# Reshaping a minibinder for a bacterial HNH domain protein

Our starting design is a helical minibinder of 78 residues, modelled against a bacterial HNH domain-containing protein. Every structure and outcome here is computed, with the effect of each change inferred from a predicted complex rather than measured.

The target sequence: MSTEYSKEQKIASNKYSGIKSRVKKKPGYDLENFWKREEFIKWYIQTEKKCFYCNSTDIEIKSFYERTTSKRKITRGKNLEIDRKEDKEYSEDNCTFICYWCNNAKSDVFFSDEFKSIGLAIGSVIKSNC

The starting binder: SMTLIELLEDVEEAREGYDGDLEEIDGIVEDKEEDASPEELIKVLKEILKLVEKEYPQEPEFVEAVKKMVKEKIKELQ

In silico complex, binder last:
Amino acid sequence: MSTEYSKEQKIASNKYSGIKSRVKKKPGYDLENFWKREEFIKWYIQTEKKCFYCNSTDIEIKSFYERTTSKRKITRGKNLEIDRKEDKEYSEDNCTFICYWCNNAKSDVFFSDEFKSIGLAIGSVIKSNC
Amino acid sequence: SMTLIELLEDVEEAREGYDGDLEEIDGIVEDKEEDASPEELIKVLKEILKLVEKEYPQEPEFVEAVKKMVKEKIKELQ
């Protein structure tokens, strides 16, 4: 029985495919602790599309992307990314939307709670030209 | 077997707004590998490259990354 996805479900399904491919390439990661496609699609659709740390929306991120001269914008930064808050499983409890600039700044250096205030400062800069 | 049209539609949707980054294209192809013959996959990979070259003329480094991915995957399928 084939699954018919709405337009947004199709976008989410394609996003899931990309994340799974990236994670599958990491040495030692166990895909058995990785959320299922339907779980991801449901989470994606019901979750507000803004950065968890800086609170920038899609529109604000795209506006900042257009004005930045960073060489990293060649492959990253135009859209919200999806990543883990902590180095644990890929699940709705541990994943969030994050802009590239927050994701890059947080890296593996800060715990999620620690990064919140740093993220707000990043957000004030991103939003200053919106 | 998955149709060529369906796979190209998936790739086209992934490219909207630069959402069709290399990761999503790679993932879409990997999802279809069990459902398509090597010959069908090679055809799709070549069409993906044509689509990316046509739609991203101002992103030469992205286009070059896609070319490299396509060449590597075609070698794996042959």

The binder's second helix lays acidic side chains along a positively charged face of the target. Its Glu23, Glu24, Asp26, Glu30 and Asp31 form salt bridges with the target's Arg22, Lys15, Lys25, Lys24 and Arg37, respectively, while its Ile28 rests on the target's Asn14. In the first helix, binder Asp10 pairs with target Lys10. Off to one side, binder Tyr18 and Glu61 touch target Ile74.

All the replacements below are made in the binder.

## 1. Positions 22, 69 and 71

What is the predicted effect on binding of changing leucine 22 to aspartate, methionine 69 to alanine and lysine 71 to glutamate? A decline from the starting design.

None of these residues, in the second and fourth helices, had a steady contact with the target, yet the model cannot place the new binder reliably. Losing two large hydrophobic side chains may unsettle its fold.

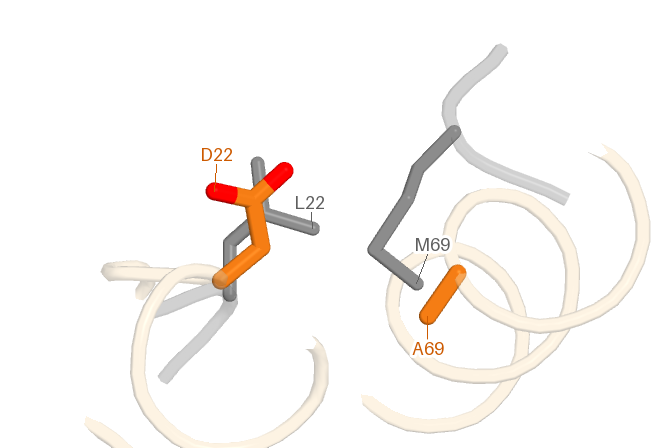
Leucine 22 to aspartate and methionine 69 to alanine, with old side chains gray and new ones orange; target residues, blue in these close-ups, are too distant to appear. Here and below, any dashes link polar atoms that lie close in one sampled model; the description keeps to bonds found in a majority of the models.

## 2. Positions 13, 23 and 31

Does changing glutamate 13 to arginine, glutamate 23 to alanine and aspartate 31 to asparagine tighten the predicted grip? Seemingly not; it loosens.

The binder gives up the acids that paired with target Arg22 and Arg37, and gains a positive charge near target Lys10. No dependable pose emerges, plausibly because all three replacements erode the charge match.

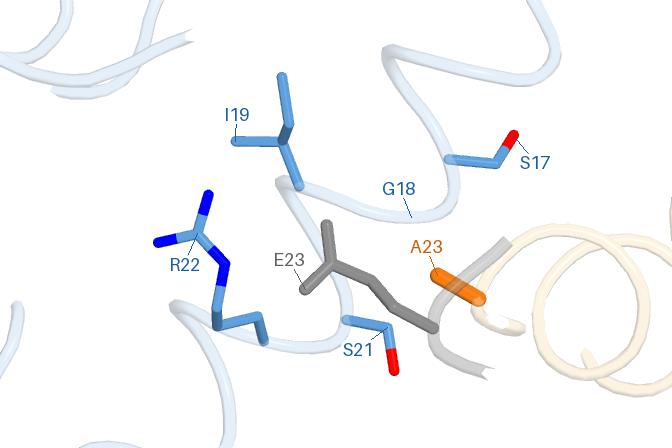
Glutamate 23 to alanine, laid onto the earlier pose near target Gly18, Ser21 and Arg22.

## 3. Positions 17, 24 and 61

Is a design with glycine 17 to tryptophan, glutamate 24 to serine and glutamate 61 to phenylalanine predicted to bind more tightly? No, binding is essentially unchanged, and the starting design stays.

Binder Gly17 grazed target Lys78 and Asn79, Glu24 paired with target Lys15, and Glu61 touched target Ile74. The new pose is too uncertain to show whether the aromatic rings make up for the missing acid.

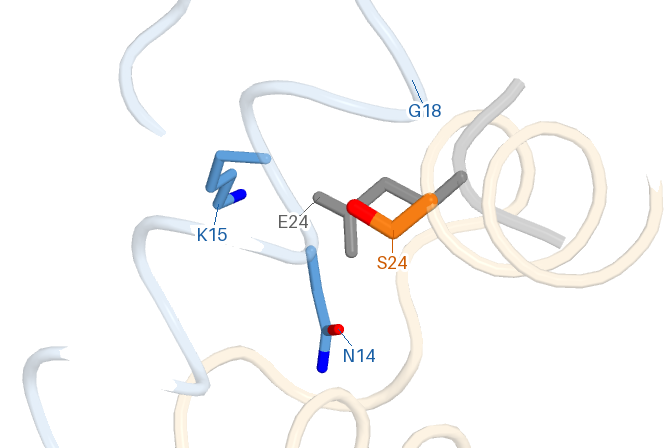
Glutamate 24 to serine, beside target Asn14, Lys15 and Gly18.

## 4. Positions 10 and 16

Does changing aspartate 10 to asparagine and glutamate 16 to serine make a poorer binder? No, it is predicted to be a better one, and both replacements carry forward.

The pose shifts. Binder Asn10 still lies against target Lys10, without the old salt bridge or backbone hydrogen bond to target Asn14. Binder Ser16 hydrogen-bonds to target Lys15, where glutamate had no steady partner.

Elsewhere, binder Leu7 makes a backbone hydrogen bond to target Asn14, Glu13 pairs with target Lys7, and Ala14 meets target Ile11. A better-seated first helix may outweigh the lost charge pair.

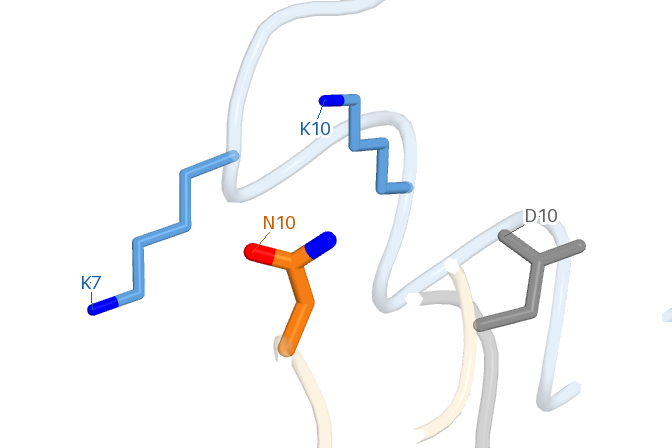
Aspartate 10 to asparagine near target Lys7 and Lys10, with the old binder laid onto the new pose.

## 5. Positions 2, 16 and 26

Is changing methionine 2 to aspartate, serine 16 to glutamine and aspartate 26 to tyrosine an upgrade? No, it is a predicted downgrade from the best design so far.

Binder position 2 loses its packing against target Lys10, and Gln16 trades the bond to target Lys15 for a backbone hydrogen bond with target Asn79. Binder Tyr26 only brushes target Lys25, having no charge to offer it. The pose moves, and the contacts just gained by binder Leu7, Glu13 and Ala14 disappear.

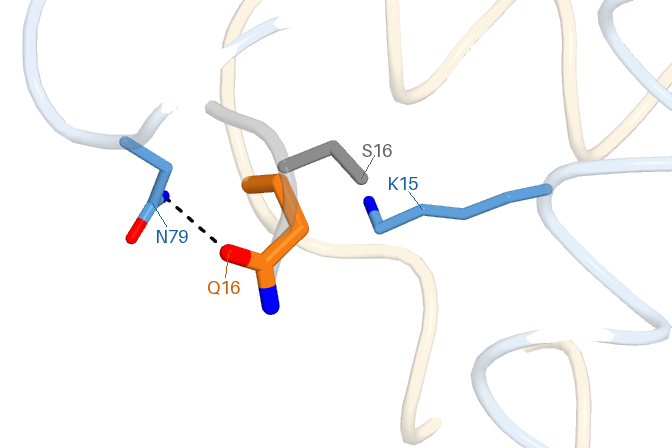
Serine 16 to glutamine, with target Lys15 and Asn79.

## 6. Positions 7 and 14

Do leucine 7 to asparagine and alanine 14 to leucine outperform the best design so far? No, predicted binding is on par, and neither is kept.

Binder position 7 lets go of target Asn14, and position 14 leaves target Ile11 and Lys15. These losses may be offset as binder Tyr18 settles on target Ile74 and binder Glu59 pairs with target Lys78.

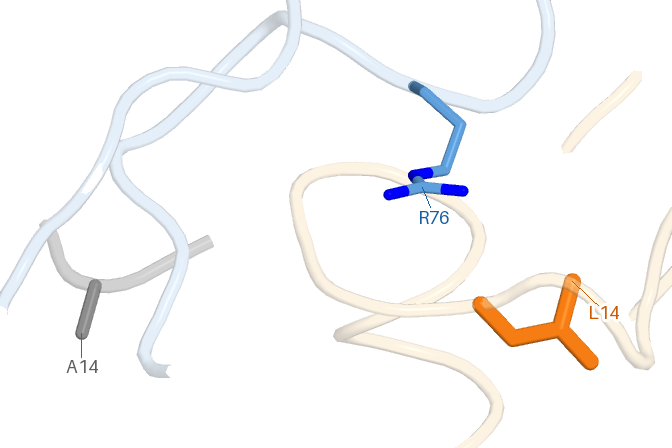
Alanine 14 to leucine near target Arg76, with the old binder laid onto the new pose.

## 7. Positions 28 and 31

What follows from changing isoleucine 28 to glutamine and aspartate 31 to glutamine? A steep decline in predicted binding.

Binder Ile28 packed against target Asn14, while Asp31 held target Ser17 and Arg37. Glutamine is more polar than the first and lacks the charge of the second, which may be why the model finds no convincing placement. Either replacement could be responsible.

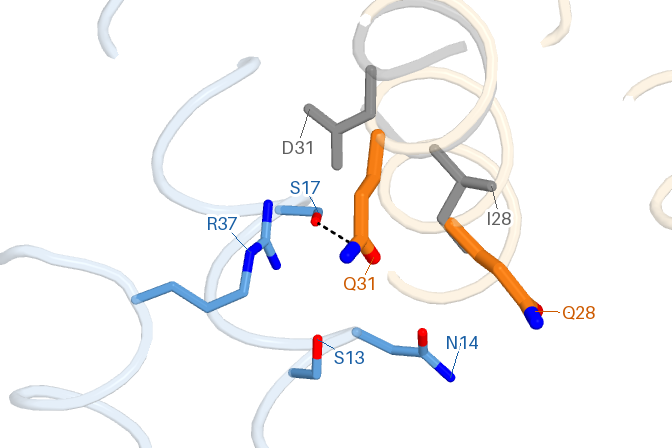
Isoleucine 28 and aspartate 31 to glutamine, facing target Asn14, Ser17 and Arg37.

## 8. Positions 13, 14 and 69

Do glutamate 13 to isoleucine, alanine 14 to isoleucine and methionine 69 to arginine give a firmer hold? Seemingly yes, and by a large predicted margin. All three carry forward.

Binder position 13 exchanges its salt bridge with target Lys7 for packing against target Lys7, Lys10 and Ile11. Lysine has a long hydrocarbon stem, so this patch can suit a hydrophobic partner. Binder Ile14 leaves target Ile11 and Lys15 to skim target Asn14, and Arg69 has no steady contact.

In the shifted pose, binder Ser16 bonds to target Lys7 instead of Lys15, which now takes a backbone hydrogen bond from binder Gly17 and a salt bridge from binder Asp19. Ile13 is an appealing explanation, but it is never tested alone.

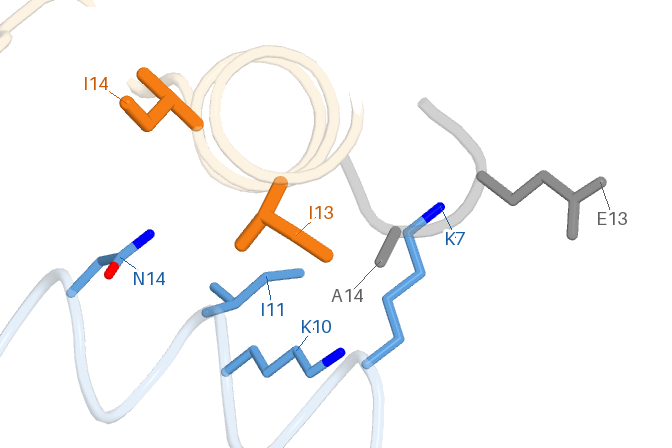
Glutamate 13 and alanine 14 to isoleucine by target Lys7, Lys10, Ile11 and Asn14, with the old binder laid onto the new pose.

## 9. Positions 23 and 70

With glutamate 23 to aspartate and valine 70 to leucine, is binding predicted to be tighter than in the best design so far? Yes, and both replacements are kept.

The shorter Asp23 retains the packing on target Gly18 and Arg22 and the salt bridge to the latter. Binder position 70 remains off the interface.

The differences lie elsewhere. Binder Asn10 and Ile14 now nestle against target Asn14, and binder Asp21 pairs with target Lys15, while binder Ile13 and Ser16 release target Lys7 and binder Gly17 loses its hydrogen bond. These conservative changes may fine-tune how the helices sit.

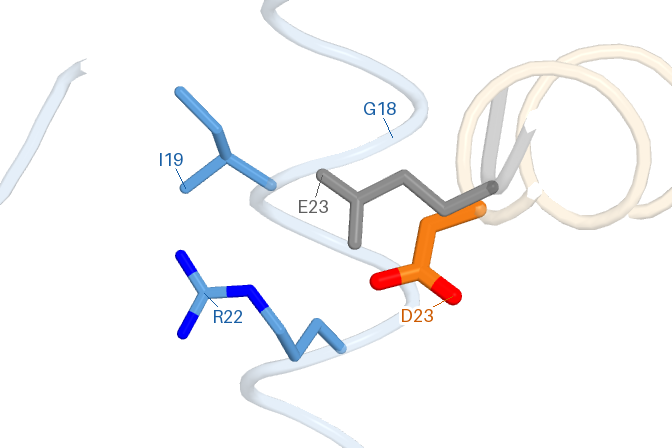
Glutamate 23 to aspartate, beside target Gly18, Ile19 and Arg22.

## 10. Positions 16 and 50

Is the design with serine 16 to glutamate and lysine 50 to alanine a poorer binder? No, it is predicted to be equivalent, and the best design so far stands.

Binder Glu16 forms a salt bridge with target Lys7, where serine had no steady contact; position 50, in the third helix, touches the target in neither form. The gain may be cancelled as binder Ile14 leaves target Asn14 and binder Asp19 leaves target Lys15 and Asn79.

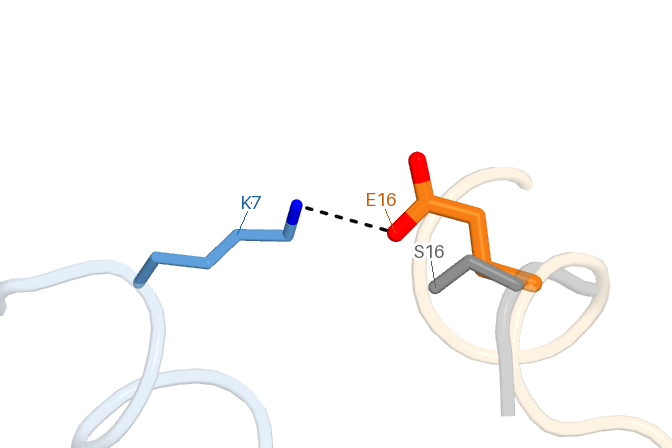
Serine 16 to glutamate, with target Lys7.

## 11. Positions 16, 29 and 37

Is serine 16 to glutamate an upgrade when joined by valine 29 to isoleucine and serine 37 to proline? No, the prediction is a sideways move, and none is adopted.

Binder Glu16 again reaches target Lys7, while positions 29 and 37 stay clear of the target. Binder Asp19 and Asp21 both release target Lys15, and Asp19 moves from target Asn79 to Lys78. Once more, a new salt bridge comes with losses elsewhere.

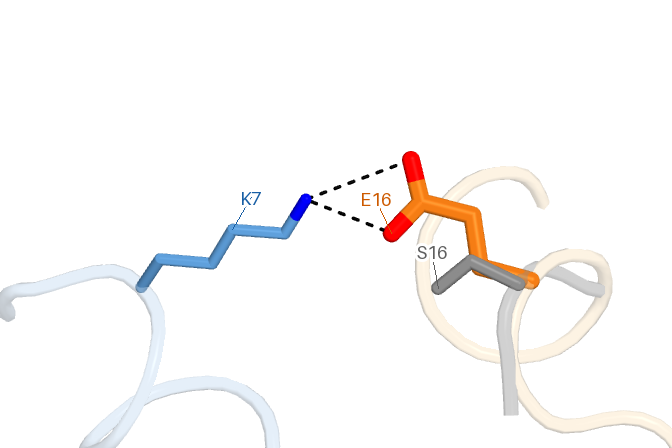
Serine 16 to glutamate in this design, again with target Lys7.

## 12. Positions 18, 21 and 67

Does a design with tyrosine 18 to phenylalanine, aspartate 21 to asparagine and lysine 67 to arginine outperform the best design so far? No, it is predicted to underperform badly.

In the binder's loop, Asn21 loses the salt bridge to target Lys15, and the ring at 18 grazes target Lys78 instead of Asn79. Position 67 stays off the interface. Binder Asp19 also releases target Lys15, and Asn10 and Ile14 leave target Asn14. Design 11 tolerated losing both loop salt bridges, so those alone are unlikely to explain the drop.

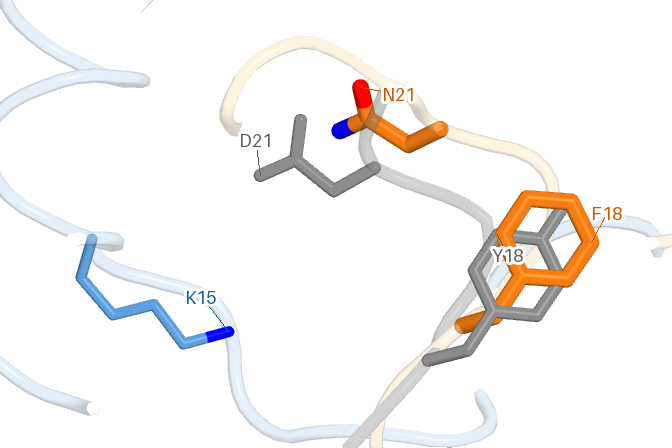
Aspartate 21 to asparagine and tyrosine 18 to phenylalanine, with target Lys15.

## 13. Positions 21, 24 and 26

How does predicted binding respond to aspartate 21 to glutamate, glutamate 24 to tryptophan and aspartate 26 to serine? It declines sharply.

Binder position 21 keeps its charge, but positions 24 and 26 lose the acids that paired with target Lys15 and Lys25. The bulky tryptophan may also fit poorly beside target Asn14, though the pose is too uncertain to tell.

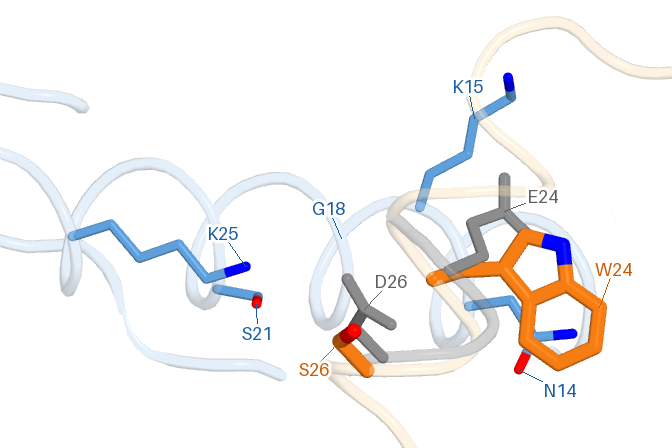
Glutamate 24 to tryptophan and aspartate 26 to serine, near target Asn14, Lys15, Ser21 and Lys25.

## 14. Positions 5, 50 and 67

Do isoleucine 5 to methionine, lysine 50 to alanine and lysine 67 to arginine strengthen the hold? Seemingly not; the predicted grip is far looser.

None contacts the target steadily, before or after. Even so, binder Asn10 and Ile14 leave target Asn14 and binder Asp19 releases target Lys15, despite a new pairing of binder Glu34 with target Lys20. Arg67 also appears in design 12, which makes it a suspect, but the contacts offer no mechanism.

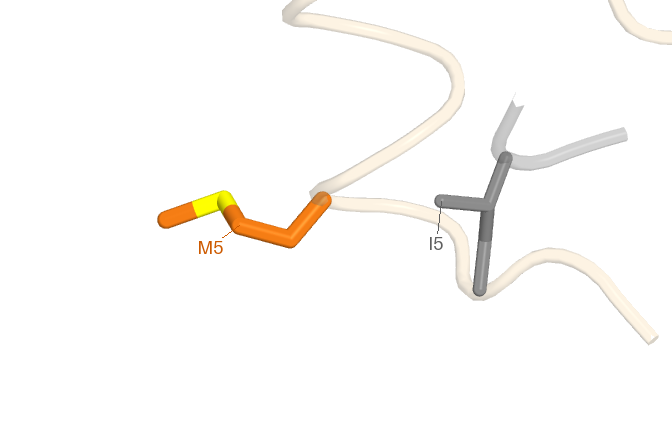
Isoleucine 5 to methionine, with the old binder laid onto the new pose and no target residue close enough to draw.

## 15. Positions 10, 13 and 24

Are asparagine 10 to serine, isoleucine 13 to valine and glutamate 24 to valine predicted to tighten binding? No, it is much weaker.

All three side chains shrink. Binder Ser10 loses target Asn14, Val13 slips from target Lys10 and Ile11 to Asn14, and Val24 still touches target Asn14 but cannot pair with Lys15. Binder Asp19 and Asp21 release that lysine too, and binder Arg15 ends up near the like-charged target Lys78. A new salt bridge from binder Glu12 to target Lys7 apparently cannot compensate.

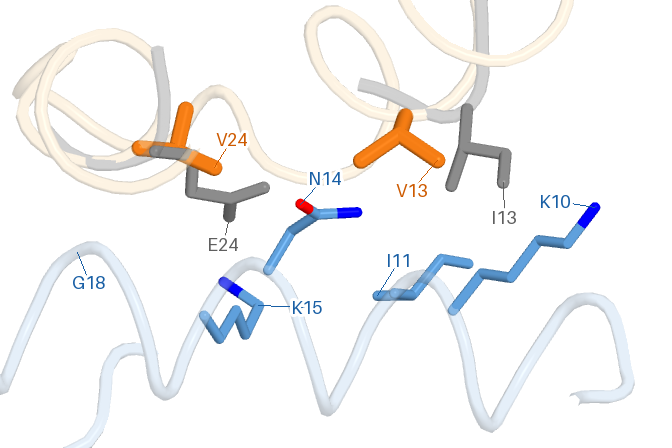
Isoleucine 13 and glutamate 24 to valine, with target Lys10, Ile11, Asn14 and Lys15.

## 16. Positions 32 and 48

Does changing lysine 32 to arginine and isoleucine 48 to tryptophan make a poorer binder? Yes, a far poorer one in the prediction.

Neither position has a steady target contact in either form, yet binder Asn10 and Ile14 come off target Asn14, and binder Asp19 leaves target Asn79. Tryptophan in the third helix might distort the bundle, but the contacts do not establish a cause.

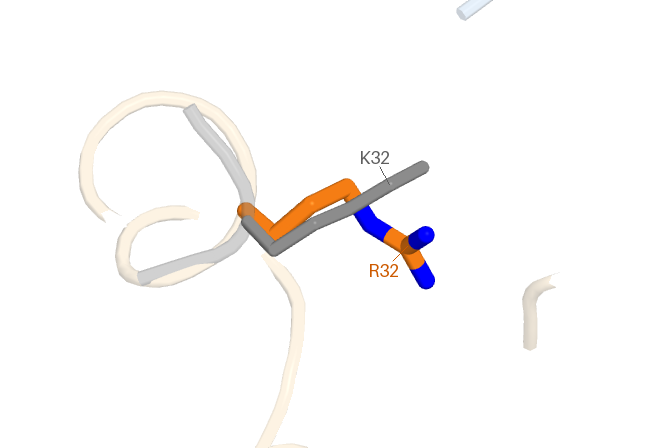
Lysine 32 to arginine, with no target residue close enough to draw.

## What this target wants

Design 9 is the best overall, with a confidently modelled interface and predicted binding far better than at the start. It carries Asn10, Ile13, Ile14, Ser16, Asp23, Arg69 and Leu70.

Its sequence: SMTLIELLENVEIIRSGYDGDLDEIDGIVEDKEEDASPEELIKVLKEILKLVEKEYPQEPEFVEAVKKRLKEKIKELQ

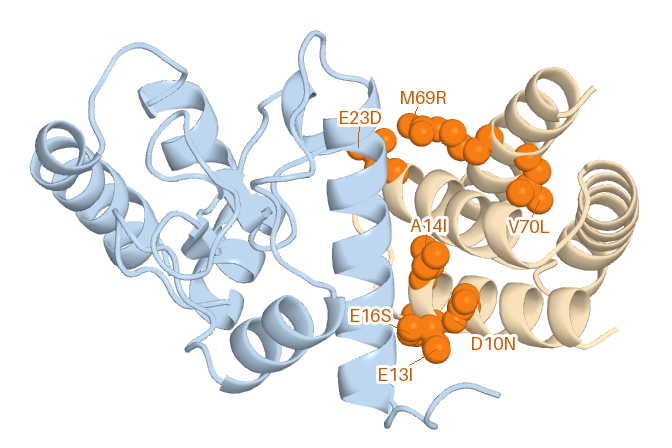
The final complex, with the target pale blue, the binder pale orange and side chains that differ from the start as orange spheres.

The predictions favor an acidic loop and second helix. Binder Asp19, Asp21 and Glu24 surround target Lys15, while Asp23 meets target Arg22 and Asp26 meets target Lys25. Binder Glu30 holds target Ser21 and Lys24, and Asp31 holds target Ser17 and Arg37.

Along the first helix, they favor a less charged surface. Binder Ile13 covers target Lys10 and Ile11, with binder Glu9 supplying the salt bridge to Lys10. Binder Asn10 and Ile14 join Ile28 in packing around target Asn14. Every later design seen to lose the Asn10 contact is predicted to bind far worse, although no replacement is tested alone.

The predictions argue against stripping acids from the second helix, or shrinking its hydrophobic residues and those of the first helix without a reason. An extra salt bridge from position 16 brings no net gain, and binder Arg69, which ends up near the like-charged target Lys25, is not a feature to copy on trust. Positions away from the target need care as well, since changes there alone can undo the modelled packing around target Asn14.